# Shaping a Minibinder for a LytR/AlgR Response Regulator

Our target is a response regulator of the LytR/AlgR family from Myxococcota, or possibly one domain of it.

Target sequence: MDASSRTLTHRGISRAEPPPPSRPLERLVIREVGRVLFVPVSEVDWLEAQDDYVQVHAGRSTYLLRQSLRELEARLDPHHFMRIHRSTIINVQRLREMRPLFHGEYQVFLCDGTSLKLSRGYRDRARSLMEWA

The site lies mostly on beta strands, where aromatic and aliphatic side chains sit among polar and charged ones. Our 66-residue minibinder meets it with two helices.

Starting binder: NRYYNRIIRILQRIKRYIRAKIAELAALGTEAARRAQAILRRIKRIVTKLLIKVMKARQQQRRRQQ

In silico complex, binder last:
């Protein structure tokens, strides 16, 4: 199901995004019933979209954030966060290993052992990761 | 509440297991492996929906205890 949506919506991968704000987001504001949590983006390992929520993975903690990955991608520092799948943004400093898969995809392993997929449509954005020393 | 936290931990463990299994299957490239991945992704979606509901229920109970 996830892979087929990429082939139908090339327009969904846009390089003509508005420029990021002059100052990238430094913390996530998690609004829960009865409290507001502030999570520094430096503590975030990766972000996972599901329905109307983004799950924020930070160490052993997981939080719920009501925003879209598109909005988060636009506000996060692109030197530190990379969208690798329609449902996934990673903190590039947590990247340990990439293994090629079939059809231009990659398996992505984070330092904590989390295994994720970089889909073919995001390969060009991730190319700079493989070119850095 | 202690019960919500236990349920959340169980569901997170299930998700981690499913993610790892999908990764193992992704390397095989066979039709059987692709079918298994699709099934596991559907199960993972169901588990994630339940996890979100339980996390929200925990937030509501925490508020009432104040």
């Amino acid at each position: 199901m996830d892979a087929s949506s990429r082939t139908l919506t090339h327009r969904g991968i846009s390089r003509a995004e508005p420029p990021p704000p002059s100052r990238p987001l430094e913390r996530l504001v998690i609004r829960e019933v009865g409290r507001v949590l502030f999570v520094p983006v430096s503590e975030v390992d990766w972000l996972e979209a599901q329905d109307d929520y983004v799950q924020v993975h930070a160490g052993r903690s997981t939080y719920l954030l009501r925003q879209s990955l598109r909005e988060l991608e636009a506000r996060l520092d692109p030197h530190h966060f990379m969208r690798i799948h329609r449902s996934t943004i990673i903190n590039v400093q947590r990247l340990r290993e990439m293994r090629p898969l079939f059809h231009g995809e990659y398996q992505v392993f984070l330092c904590d052992g989390t295994s994720l997929k970089l889909s073919r449509g995001y390969r060009d954005r991730a190319r700079s990761l493989m070119e850095w020393a | 509440n202690r019960y919500y936290n236990r349920i959340i931990r169980i569901l997170q463990r299930i998700k981690r297991y499913i993610r790892a299994k999908i990764a193992e299957l992704a390397a095989l490239g066979t039709e059987a492996a692709r079918r298994a991945q699709a099934i596991l992704r559907r199960i993972k979606r169901i588990v994630t929906k339940l996890l979100i509901k339980v996390m929200k229920a925990r937030q509501q109970q925490r508020r009432r205890q104040q």

Every complex here is modeled, so structures and binding outcomes alike are predictions rather than measurements. Each step mutates the parent sequence, the best design so far, and its mutations carry forward only if they improve on it.

## I52L

Binder I52, on helix 2, rests against target Q50, Y53 and L64. Would swapping the parent sequence for the I52L variant improve our predicted hit?

No, it is a large setback. Leucine keeps those neighbors and reaches target D51, but binder K56 loses its hydrogen bond to target Y53. Both side chains are hydrophobic, so shape probably matters here.

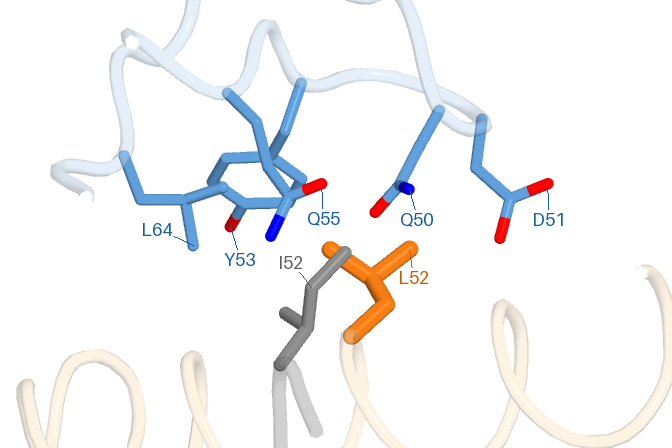
I52L near target Q50, Y53 and L64, with the old side chain gray, the new one orange and target residues blue. The close-ups each come from a single predicted structure, whose polar contacts are dashed; the description keeps to bonds found in a majority of the models.

## A26V/Q59E

Binder A26, on helix 1, touches target L101, while Q59, on helix 2, lies against target E32. Is A26V/Q59E predicted to gain affinity?

No, computed affinity falls sharply, and the binder cannot be placed reliably. Glutamate may repel target E32, or valine may crowd L101, but we cannot separate the two.

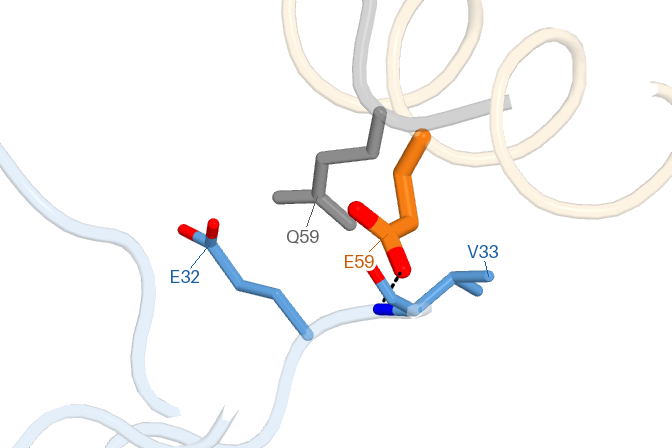
Q59E with target E32 and V33.

## K49E/I52T

On helix 2, binder K49 grazes target Q50 and D51, and I52 covers Q50, Y53 and L64. After K49E/I52T, should we expect the binder to attach better?

No, it is predicted to attach far less well. Glutamate only skims target Q50, threonine keeps Q50 alone, and binder K56 loses its bond to target Y53. Threonine is branched like isoleucine but probably too small and polar, though the charge reversal near target D51 may also hurt.

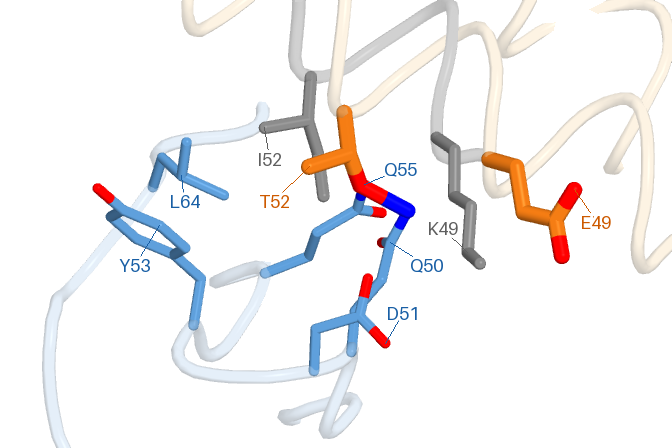
I52T and K49E with target Q50, D51, Y53 and L64.

## R42F/M55Y

Both positions lie on helix 2: binder R42 has no lasting target contact, whereas M55 nestles against target T62, Y63 and L64. Is R42F/M55Y a stronger binder in the model?

No, it is predicted to be much weaker. Binder F42 finds no steady partner, and Y55 hydrogen-bonds to target E32 and keeps L64 but loses T62 and Y63. A rigid ring may fit less well than flexible methionine, although R42F could contribute.

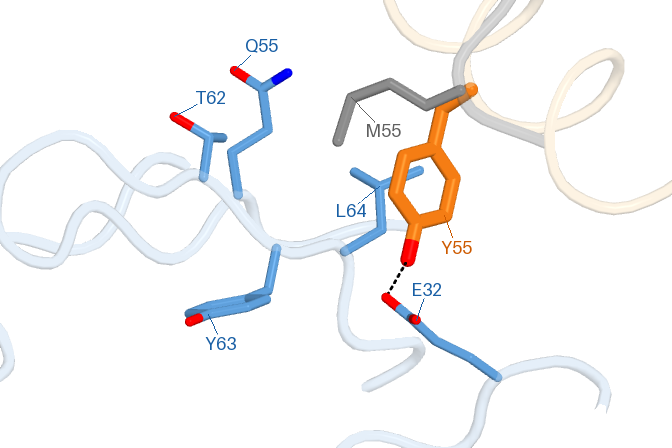
M55Y with target E32, T62, Y63 and L64.

## Q59H/R62D

Binder Q59 leans on target E32. A turn further along helix 2, R62 forms a salt bridge with that glutamate, close to the positive target R35. Would adopting Q59H/R62D improve our predicted hit?

No, it is a lateral change. The binder sits differently, with H59 touching and hydrogen-bonding to target R66 and D62 making no steady contact. The tie therefore tells us little about how either mutation suits the original arrangement.

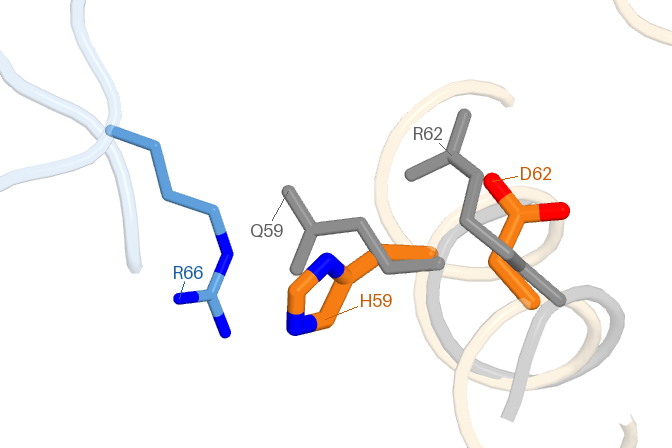
Q59H/R62D with target R66, the old binder laid onto the new pose.

## Q59K

Lysine puts a positive charge where binder Q59 meets the negative target E32. Is Q59K a predicted gain-of-affinity mutation?

No, it greatly reduces computed affinity. Lysine merely brushes target R31, E32 and V33 and forms no salt bridge, while binder Q66 picks up target G34. Perhaps the positive R31 offsets the attraction.

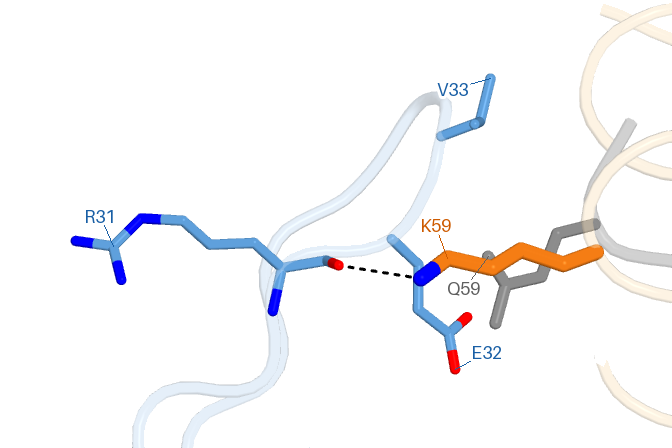
Q59K with target R31, E32 and V33.

## Q59M

Now the same binder glutamine, resting on target E32, gives way to a nonpolar side chain. After Q59M, does the modeled binder attach better?

No, it is predicted to attach less well. Methionine only skims target R31 and V33. Binder Q12 gains contact with target T62, but target Y53 loses its packing with binder I52 and its hydrogen bond from K56. Glutamine may help seat this part of the helix.

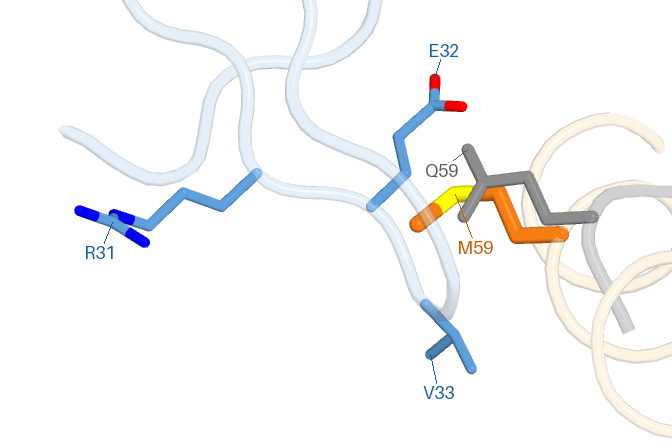
Q59M with target R31, E32 and V33.

## K15M/K56G

Binder K15, on helix 1, forms a salt bridge with target E48 and a hydrogen bond with Q55. Binder K56, on helix 2, lies along target Y53 and hydrogen-bonds to it. Is K15M/K56G predicted to be a stronger binder?

No, it comes out far weaker in the model, with no trustworthy placement. Neither new side chain can make those polar contacts, and glycine tends to destabilize helices, so either mutation could be responsible.

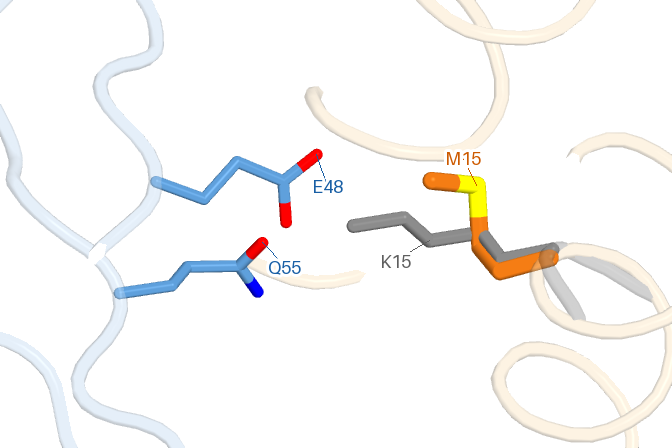
K15M with target E48 and Q55, the variant laid onto the parent's pose.

## M55F

We return to binder M55 and its target neighbors T62, Y63 and L64. Would trading the parent sequence for M55F improve our predicted hit?

No, it is a major setback. Phenylalanine keeps only target L64, and the binder shifts. Binder R62 gains target V33, but A26 leaves target L101, I52 leaves L64, and K56 loses its bond to Y53. Both aromatic replacements give up T62 and Y63, suggesting that this surface prefers a slender, flexible chain.

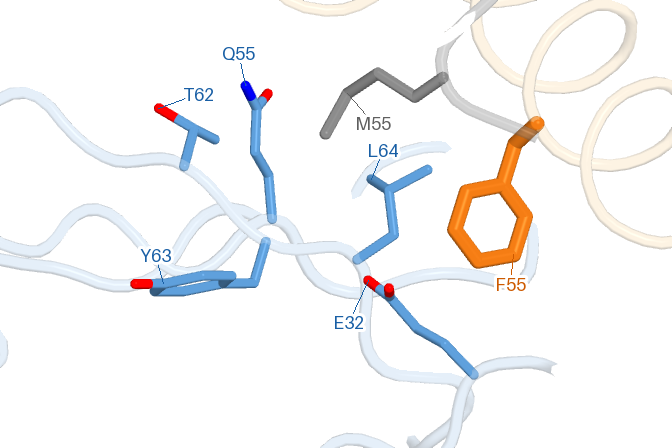
M55F with target T62, Y63 and L64.

## K15P

Proline replaces binder K15, the partner of target E48 and Q55. Does K15P raise computed affinity?

No, predicted affinity drops steeply, and no dependable binding arrangement emerges. Proline removes the charge and can kink a helix, so the damage may come from lost contacts, a distorted backbone or both.

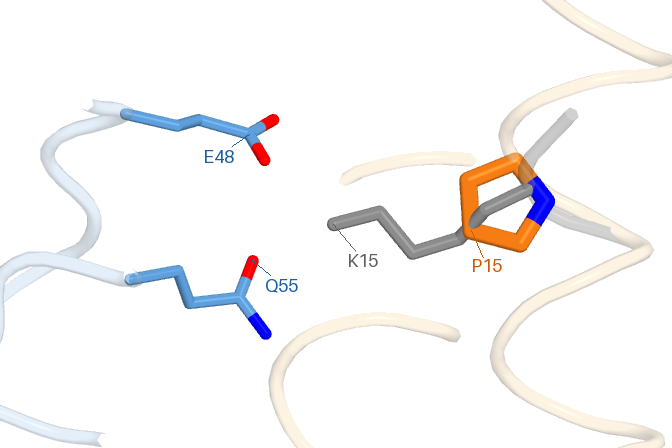
K15P with target E48 and Q55, the variant laid onto the parent's pose.

## K56R

Binder K56 both touches and hydrogen-bonds to target Y53. After K56R, would you expect the binder to attach better?

No, it is predicted to attach about as before. Arginine preserves both interactions, and binder K49 gains a salt bridge with target D51. Either long, positive hydrogen-bond donor seems to serve, and the parent sequence keeps lysine.

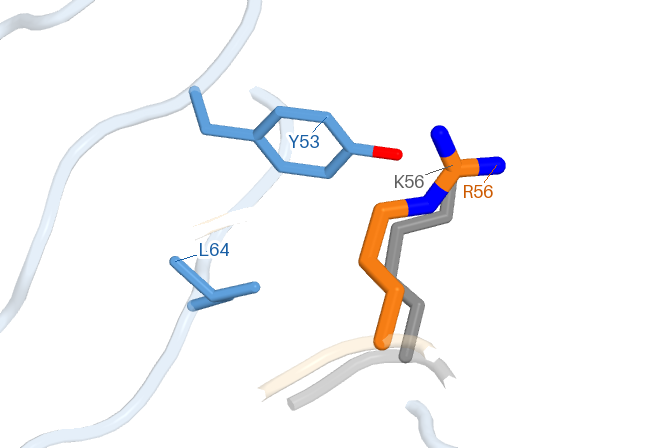
K56R with target Y53 and L64.

## R19N/R41Y

Binder R19, on helix 1, lies against target W46 and forms a salt bridge with E48. Binder R41, on helix 2, sits near the like-charged target K117. Is R19N/R41Y a stronger binder in the model?

No, it is predicted to be much weaker. The binder shifts: N19 touches target T114 and hydrogen-bonds to S115, while Y41 bonds to target Q107 and the L116 backbone. The R19 contacts disappear, as does the bond from binder K15 to target Q55. The new contacts apparently cannot replace the old, though neither mutation is tested alone.

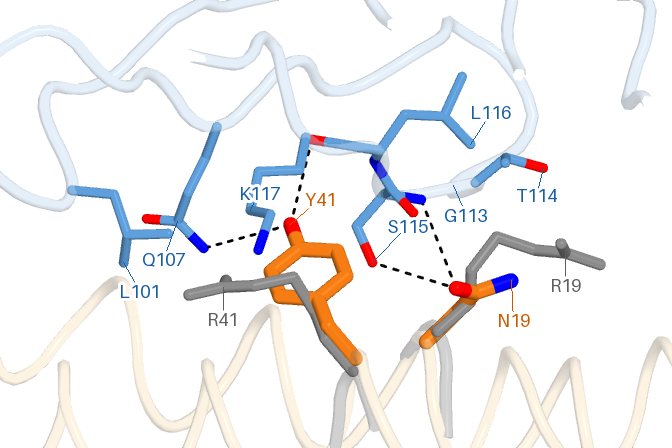
R19N/R41Y with target Q107, T114, S115 and L116, the old binder laid onto the new pose.

## Q59R

Arginine now takes the place of binder Q59 beside target E32. Would switching to Q59R improve our predicted hit?

No, it is a severe setback. Arginine still rests on E32, so the contacts do not explain the loss. We can say only that every single mutation tried here fares worse than glutamine.

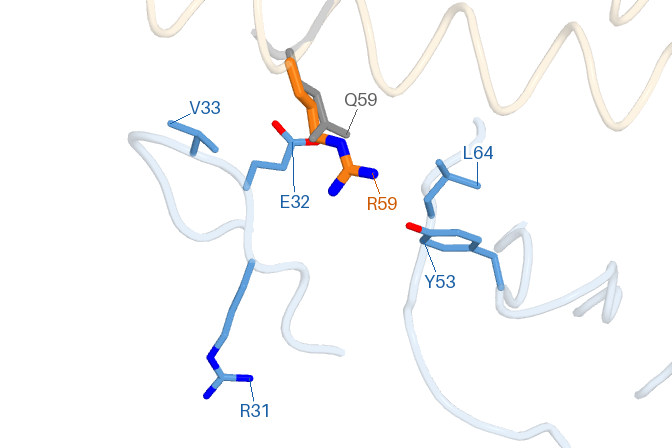
Q59R with target R31, E32 and V33.

## R19S/Q60W

Binder R19 engages target W46 and E48, and Q60, on helix 2, touches target V33. Is R19S/Q60W expected to gain affinity?

No, computed affinity is far lower. Tryptophan keeps V33, but serine only grazes target S115, and binder I52 comes away from target Y53. Both steps that remove R19 fare badly, which points to its importance, although each includes another mutation.

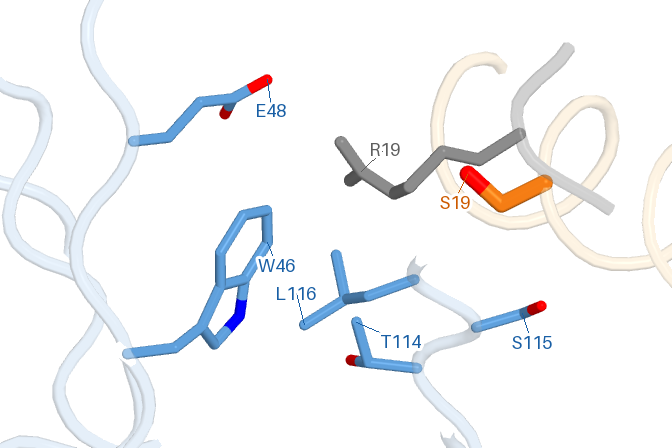
R19S with target W46, E48 and S115.

## A23L/T48S

Binder A23, on helix 1, hydrogen-bonds through its backbone to target Q107, and T48, on helix 2, touches target Q50. After A23L/T48S, does the modeled binder attach better?

Yes, it is predicted to attach better, and both mutations enter the parent sequence. Leucine spreads across target Q107, S115, L116 and K117, while serine keeps Q50. Binder K49 gains a salt bridge with target D51 and K56 reaches target L64, though A26 leaves target L101. Leucine plausibly fills space that alanine cannot, but serine may share the credit.

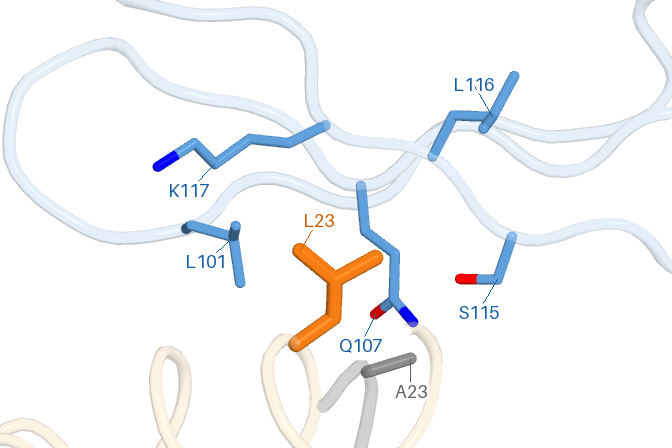
A23L with target Q107, S115, L116 and K117.

## R63A

Near the end of helix 2, binder R63 lies against V33 in a target loop. Is the R63A variant predicted to bind more strongly than our new parent sequence?

Yes, it is modeled as stronger, and R63A carries forward. Alanine still touches V33, and binder R16 gains a hydrogen bond to the backbone of target D112. A methyl group may be all this hydrophobic contact needs, without a long, charged chain to accommodate.

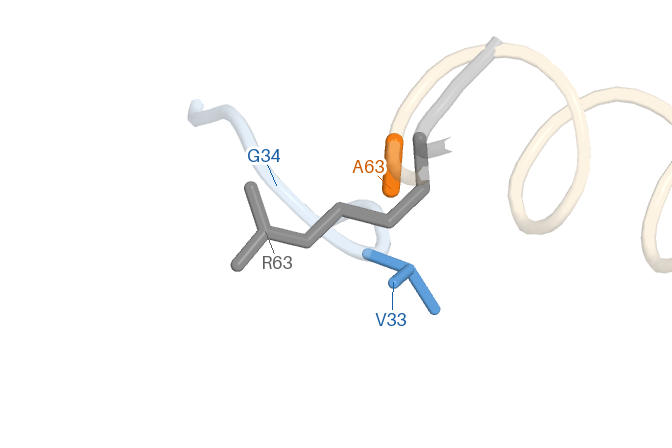
R63A with target V33 and G34.

## R2S/Q60A

Binder R2, at the start of helix 1, has no steady target partner, and Q60 now only brushes target V33. Would swapping in R2S/Q60A improve our predicted hit?

No, it is a sideways move, and the parent sequence stays. Neither new residue holds a target contact, and binder R16 loses its bond to target D112. That bond and the two old side chains probably contribute little.

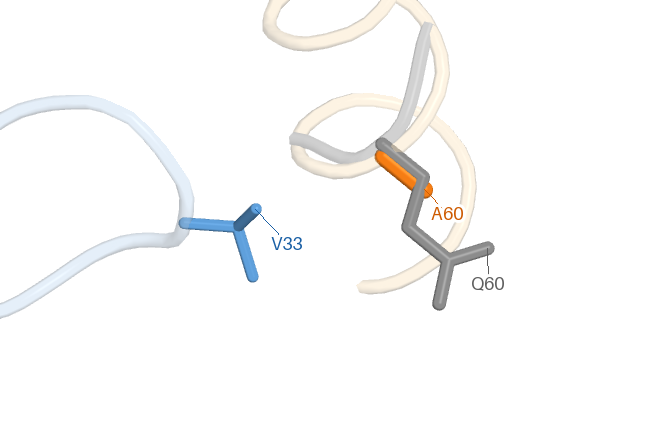
Q60A with target V33.

## I18L

Binder I18, on helix 1, makes no lasting contact with the target. Is I18L a predicted gain-of-affinity mutation?

No, computed affinity is essentially unchanged, and isoleucine stays. Leucine finds no steady partner either. The exchange that is so costly at binder position 52 seems harmless where the target is not engaged.

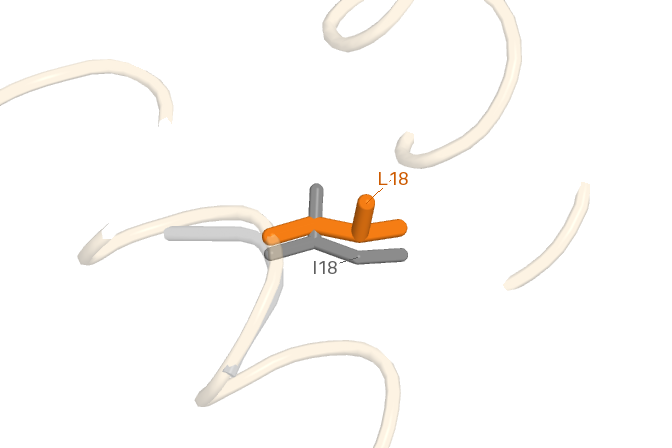
I18L, with no target residue close enough to be drawn.

## A23L/T48S/R63A and the Target's Preferences

The best design overall carries A23L/T48S/R63A. It is predicted to bind far better than the starting design, with a confidently modeled interface.

Final binder: NRYYNRIIRILQRIKRYIRAKILELAALGTEAARRAQAILRRIKRIVSKLLIKVMKARQQQRARQQ

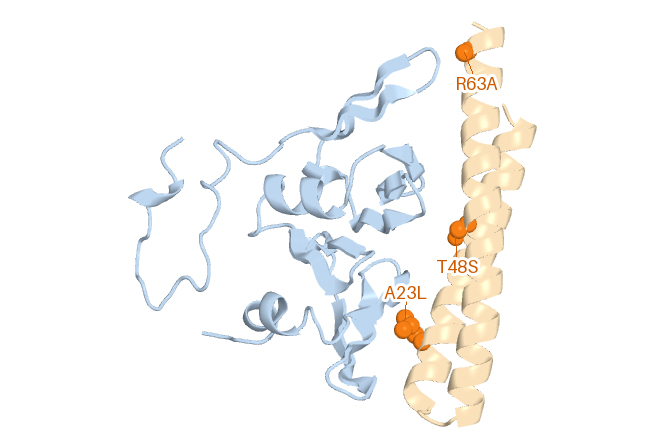
The whole final complex, target pale blue and binder pale orange, with the side chains changed by A23L/T48S/R63A as orange spheres.

So what does this target want? On binder helix 1, the predictions favor long, positive side chains at 15 and 19, where K15 and R19 pair with target E48 and also engage Q55 and W46, respectively. They favor leucine at 23, tested only alongside serine at 48, to cover the target strands around Q107 and L116.

On binder helix 2, they favor isoleucine at 52 against target Q50, Y53 and L64, flexible methionine at 55 against T62, Y63 and L64, and lysine or arginine at 56 to bond with Y53. Further along, they prefer glutamine at 59 beside target E32 and a small alanine at 63 against V33.

The predictions argue against aromatic rings at binder position 55, leucine or threonine at 52, short polar residues at 19, and proline or glycine in place of the interface lysines. They also discourage a positive charge at 59, even with a target glutamate right beside it.